# Shaping a minibinder against a Salmonella cytoplasmic protein

The surface we are looking at belongs to a cytoplasmic protein from Salmonella enterica. It runs from a largely nonpolar helical patch, across strands bearing aromatic side chains, to an acidic tail. A 90-residue, three-helix minibinder covers it.

The target sequence: METERKNCLICGFPDVLVLLLDSHNIYQYHCPSCKDYYVTRSFISKISSLKLNEYLPLMNAASPDNKIMCFDYDGVNGIRIFYDDEIES

The starting binder: QQQTAAANAAELEANLESQIKILDAKIKIAEKSKSSSMKQAAKYYKNQRKKYKKFLALQRKQNAKSPPQYSPSFQRLRRQRRQQRRLRQQ

Predicted structure:
């Protein structure tokens, strides 16, 4: 399992564990402050241009405890944010 | 696969609507008060409600444009996890 340490994408908490999945197309962040979440590489590249950074903390905080928030950007369909618990961590 | 993504999208919209209703109630209470601290609370709740409403509208617009579905990356990850689970159960 490939991993790295980065600042949390949502809240900036330093040096959080990040799992690199699906040939680095999916990142699973383990943020102690705002809980675990998945993001895709395409979503990361668009977060600033879409000006979503104010909204993401509210979205992740609204997740039920038994679900994990997934932040995705599909170039054809646009922003896709959803819950999922079928993705093993 | 497509119906699972649609169910998760509907659940997310329902939770956003619930958060908006909670904030509506908090705003009503705060606006009945004349205190400056409750005026600040009302402003804060209105700002939060505005953010949830903008995001809900964005989600609805995207879902109306095309049906909710998992991207290829998540489809691959989900297939891989199902196959690994199946192998571990042999």

All structures and outcomes here come from a predictive model, so real binding may differ. Substitutions are always in the binder, and each step is built on, and compared with, the best design so far.

## Along the target's strands

We begin with L12N and R76Q. Binder L12 rests on target M59, I81 and Y83, while binder R76 forms a salt bridge with target D22. The ranking hardly moves, and we keep the starting design. The asparagine hydrogen-bonds to the backbone of target I81, perhaps offsetting the lost bridge and nonpolar contact.

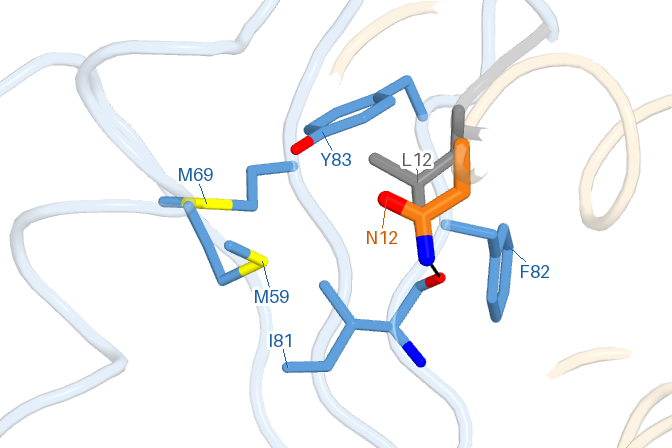
L12N near target M59, I81 and Y83, with the old side chain gray, the new one orange and target residues blue. These views use one predicted model apiece and draw its polar contacts as dashes; only those that persist from model to model count as bonds in the text.

Q62Y replaces a glutamine that only grazes target residues 77 to 80. The result is a predicted tie, so we leave it. The tyrosine lies against target G78 and I79, but binder F74 loses target F82, possibly cancelling any benefit.

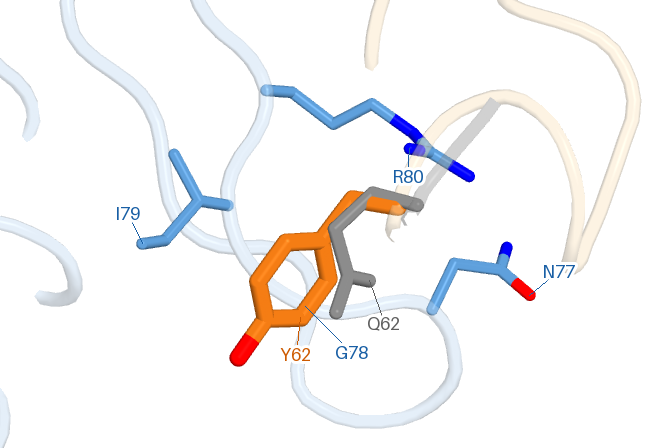
Q62Y beside target N77, G78, I79 and R80.

Now take F74L, in the third helix, where phenylalanine touches target I26, Y38, T40, C70, D72 and F82. This is predicted to stabilize the complex, and we carry it forward. Leucine keeps only I26 and F82 of those partners, while contacts shift along the target's helical patch. A smaller hydrophobic side chain may let the whole binder settle more comfortably.

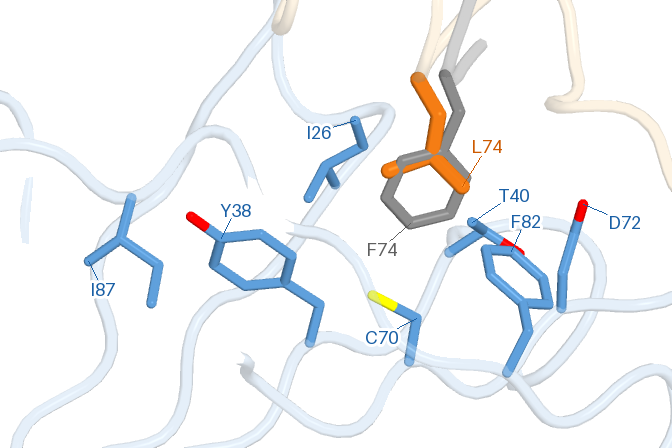
F74L among target I26, Y38, T40, C70 and F82.

In the second helix, Q59F removes a glutamine that touches target I81 and hydrogen-bonds to its backbone. The design ranks worse. The ring scarcely reaches I81, so in this setting it seems to surrender a hydrogen bond for little return.

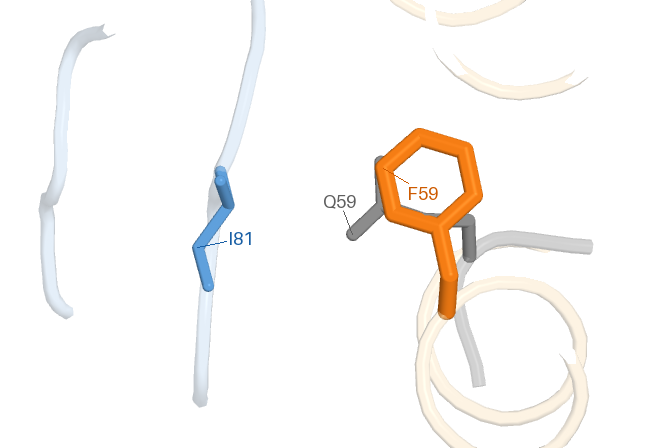
Q59F next to target I81.

Q3N and Y70N come together. Binder Q3 hydrogen-bonds to target K67 and D85; binder Y70 lies against target F82 and bonds to the backbone of Y83. The modelled interface deteriorates sharply. Neither asparagine holds a lasting contact, probably for lack of reach, though we cannot divide the blame.

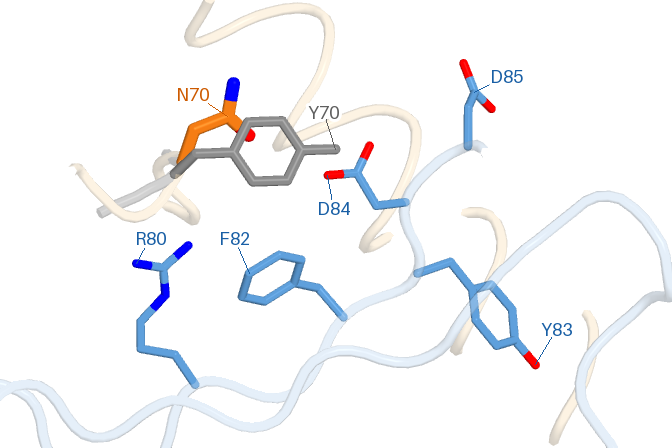
Y70N near target F82, Y83 and D85.

## The helical patch and the rim

Next are Q19Y and Y52L. Both old residues touch target A61, and binder Y52 also contacts target P57 and hydrogen-bonds to its backbone. We get a predicted gain, and both substitutions stay. The new tyrosine covers target A61 and A62, the leucine meets target L58, and binder K51 regains a salt bridge with target E54. Together they plausibly fit this nonpolar patch better.

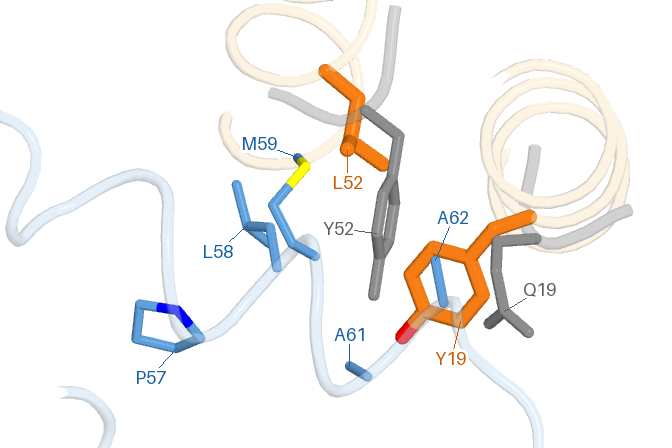
Y52L and Q19Y around target P57, L58, A61 and A62.

Consider E11P with Q69H. Binder E11 pairs with target K67 and leans on Y83, whereas binder Q69 just brushes target F82. This design ranks far worse. Histidine finds a hydrogen bond to target D74, but the K67 salt bridge is gone, and proline, lacking a backbone NH, may disrupt the first helix.

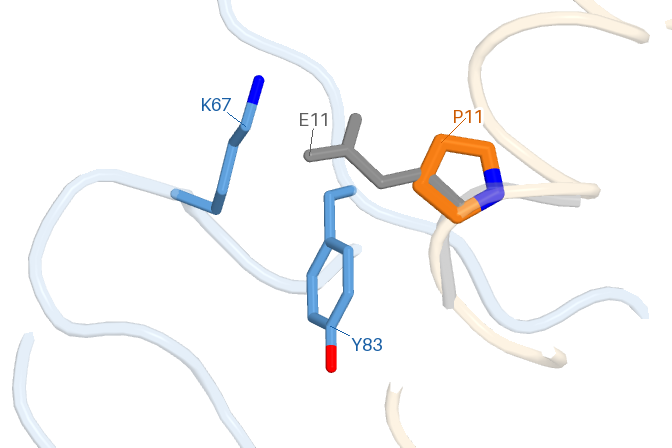
E11P beside target K67 and Y83.

R81Y changes an arginine that hydrogen-bonds to target Y38 and touches I87. The outcome is a predicted loss. Tyrosine lies along target E86 and I87, without the bond to Y38. Arginine's long, positive side chain likely suits this acidic neighborhood better.

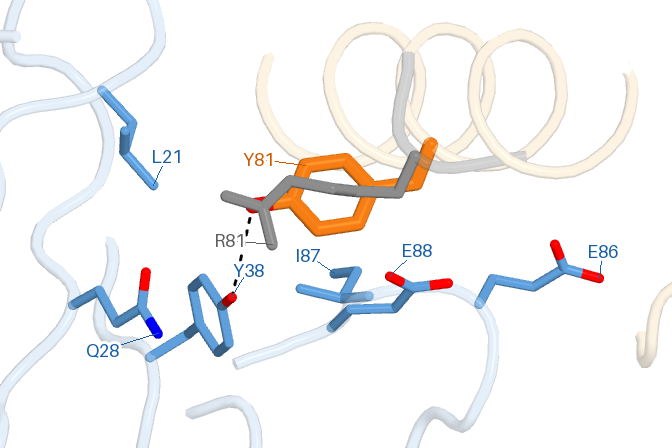
R81Y near target Y38, E86 and I87.

With Y19Q and K51D, we take the ring off target A61 and A62 and replace the lysine that contacts target E54 and L58. The predicted stability is about unchanged, and neither is adopted. Glutamine still reaches A62, and aspartate meets target P57. Apparently the ring and the lysine's salt bridge are dispensable, at least when changed together.

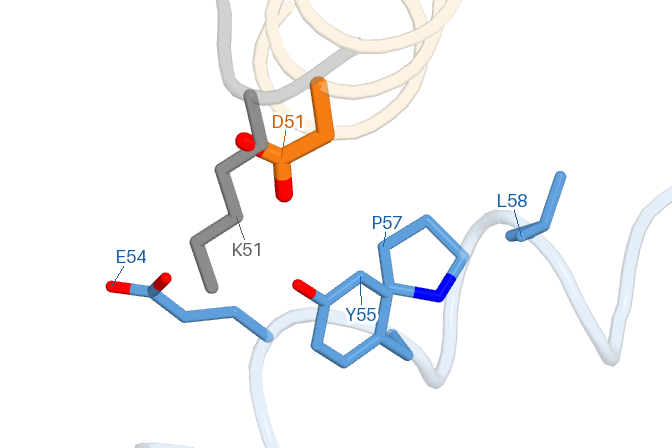
K51D beside target E54, P57 and L58.

N15F and Y70F alter an asparagine hydrogen-bonded to target Y83 and the tyrosine resting on target F82. The pair is predicted to destabilize the complex. Binder F15 spreads over target A62, P64 and Y83, and binder F70 retains its partner. Added nonpolar contact may not repay the lost hydrogen bond, though either substitution could be responsible.

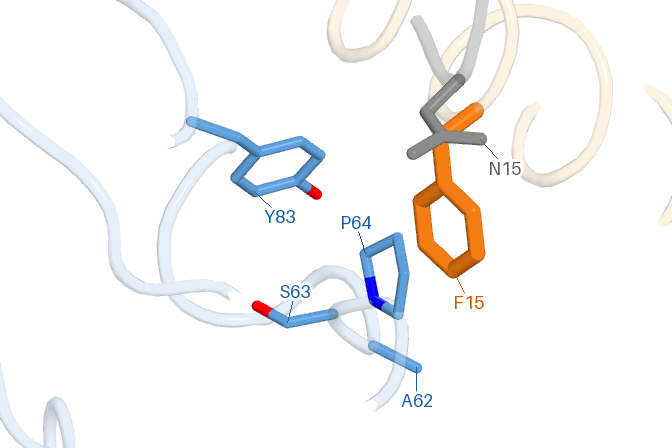
N15F against target A62, P64 and Y83.

A5S adds a hydroxyl to an alanine at the very edge of target F82. It ranks worse. Serine makes equally little contact, so the local picture offers no explanation; its weaker preference for helices is one possibility.

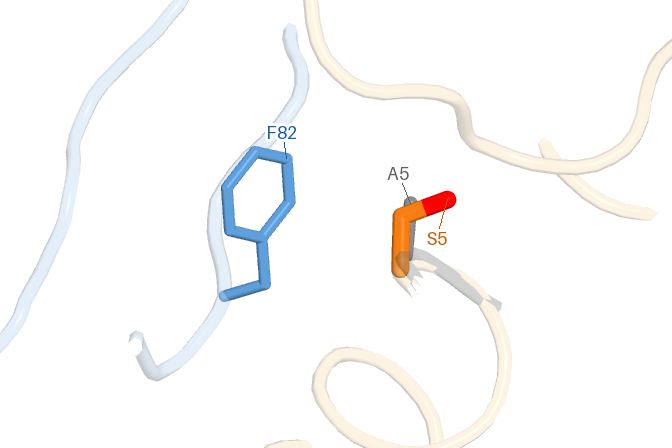
A5S near target F82.

We return to the helical patch with Y19W and K51L, replacing the tyrosine over target A61 and A62 and the lysine paired with target E54. The modelled interface neither improves nor deteriorates, so we keep what we had. Tryptophan covers the same alanines, and leucine touches target E54 and P57. Binder K54 takes over the salt bridge, which may compensate.

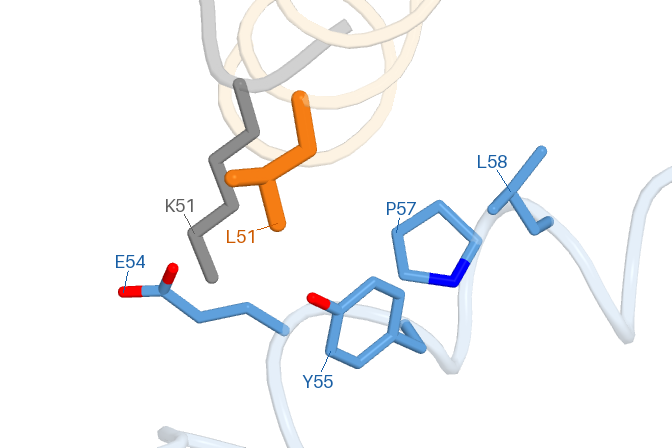
K51L beside target E54, P57 and L58.

## The acidic tail and the central strand

Q3K and R82A involve a glutamine whose backbone bonds to target D85 and an arginine paired with target E86. Here we see a predicted loss. The lysine keeps the backbone bond but approaches the positive target K67, while alanine gives up the salt bridge. Both electrostatic changes could contribute.

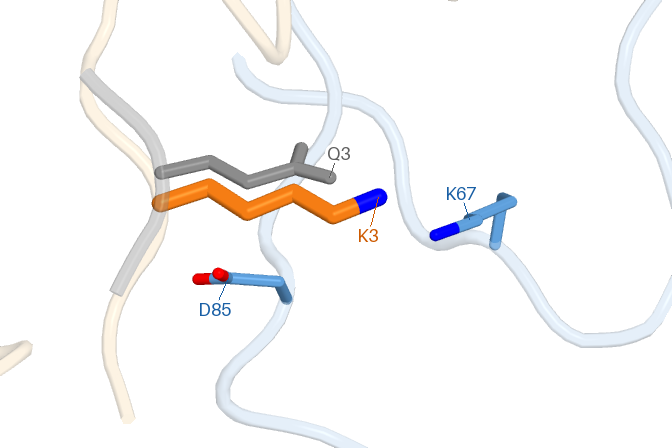
Q3K near target K67 and D85.

Now L12Y and Y70V: the leucine sits on target I81 and Y83, the tyrosine on target F82. The design ranks worse. Binder Y12 adds contacts with target A62 and M69 and a hydrogen bond to the M59 backbone, but valine has no stable partner. Losing the ring against F82 may outweigh those additions, or the larger residue at 12 may be a poor fit.

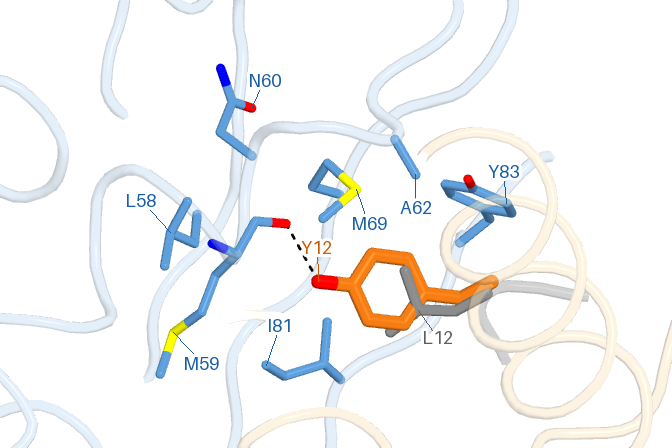
L12Y among target M59, A62, M69, I81 and Y83.

N15D is paired with Q59F. Binder N15 hydrogen-bonds to target Y83, and binder Q59 now bonds to the backbone of target I79. The modelled interface improves, and both are kept. Aspartate preserves the Y83 bond and adds contact with Y83 and P64; phenylalanine now rests on target I81. Recall that Q59F alone was a predicted loss on an earlier design. The aspartate, or the intervening changes at 19 and 52, may make the difference.

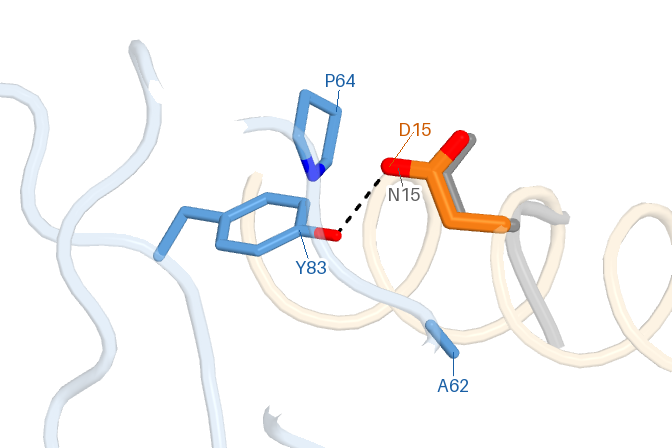
N15D beside target A62, P64 and Y83.

E11P and F55R change the glutamate contacting target K67 and Y83 and a phenylalanine nestled among target Y55, M59, I79 and I81. The predicted loss is large. The model cannot place the binder reliably, so we have no new contacts to read. A charge in that hydrophobic cluster and a proline in a helix are both plausible causes.

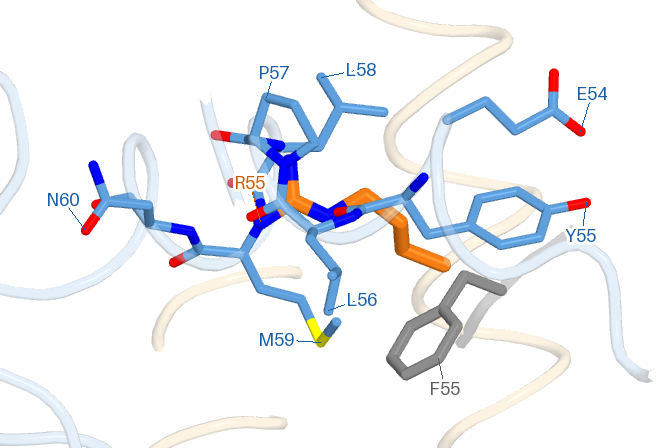
F55R near target Y55, L58 and M59, with the variant laid onto the earlier design's pose.

Take Q3E and L74V. The glutamine contacts target D85, and the leucine by now reaches target I26, T40, C70, D72 and F82. These are predicted to destabilize the complex. Glutamate loses its hold, perhaps repelled by D85, and valine keeps only F82, suggesting it is too short.

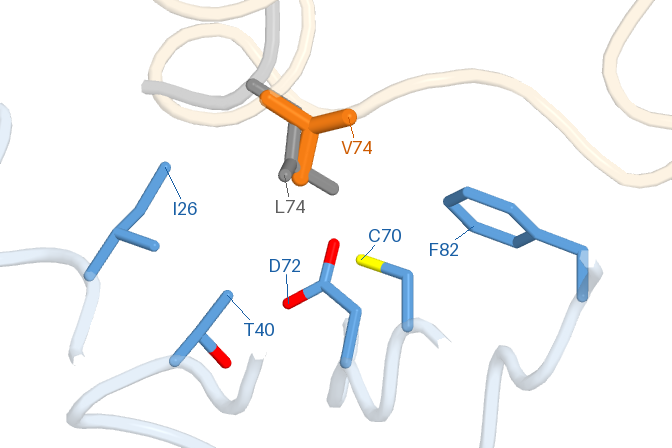
L74V among target I26, T40, C70, D72 and F82.

## The whole interface

The best design overall carries N15D, Q19Y, Y52L, Q59F and F74L. It ranks far better than the start, and its interface is predicted with confidence.

Its sequence: QQQTAAANAAELEADLESYIKILDAKIKIAEKSKSSSMKQAAKYYKNQRKKLKKFLALFRKQNAKSPPQYSPSLQRLRRQRRQQRRLRQQ

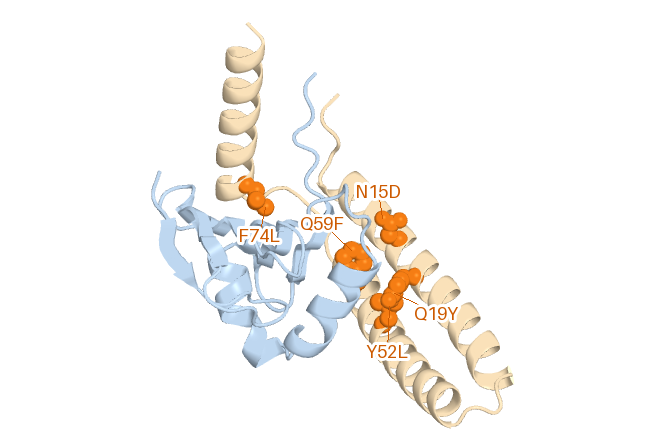
The final complex, with the target pale blue, the binder pale orange and side chains that differ from the start as orange spheres.

So what does this target want? The predictions favor a hydrophobic center, with binder L52, F55 and F59 covering target L58, M59, I79 and I81, although the ring at 59 depends on its setting. At binder 74 they favor leucine over phenylalanine, and possibly over valine.

Around that center, they favor a small hydrogen-bonding residue at binder 15 for target Y83, tyrosine at 70 against target F82, glutamate at 11 facing target K67, and glutamine at 3 beside target D85, all on the evidence of paired substitutions. Arginine is favored at binder 81, near target Y38 and the acidic tail, which other arginines of the third helix also engage. Binder positions 19 and 51 look tolerant.

The predictions argue against serine at binder 5 and tyrosine at 81 and, with less certainty about the individual cause, against proline at 11, a charge at 55 or 3, and a short side chain at 70.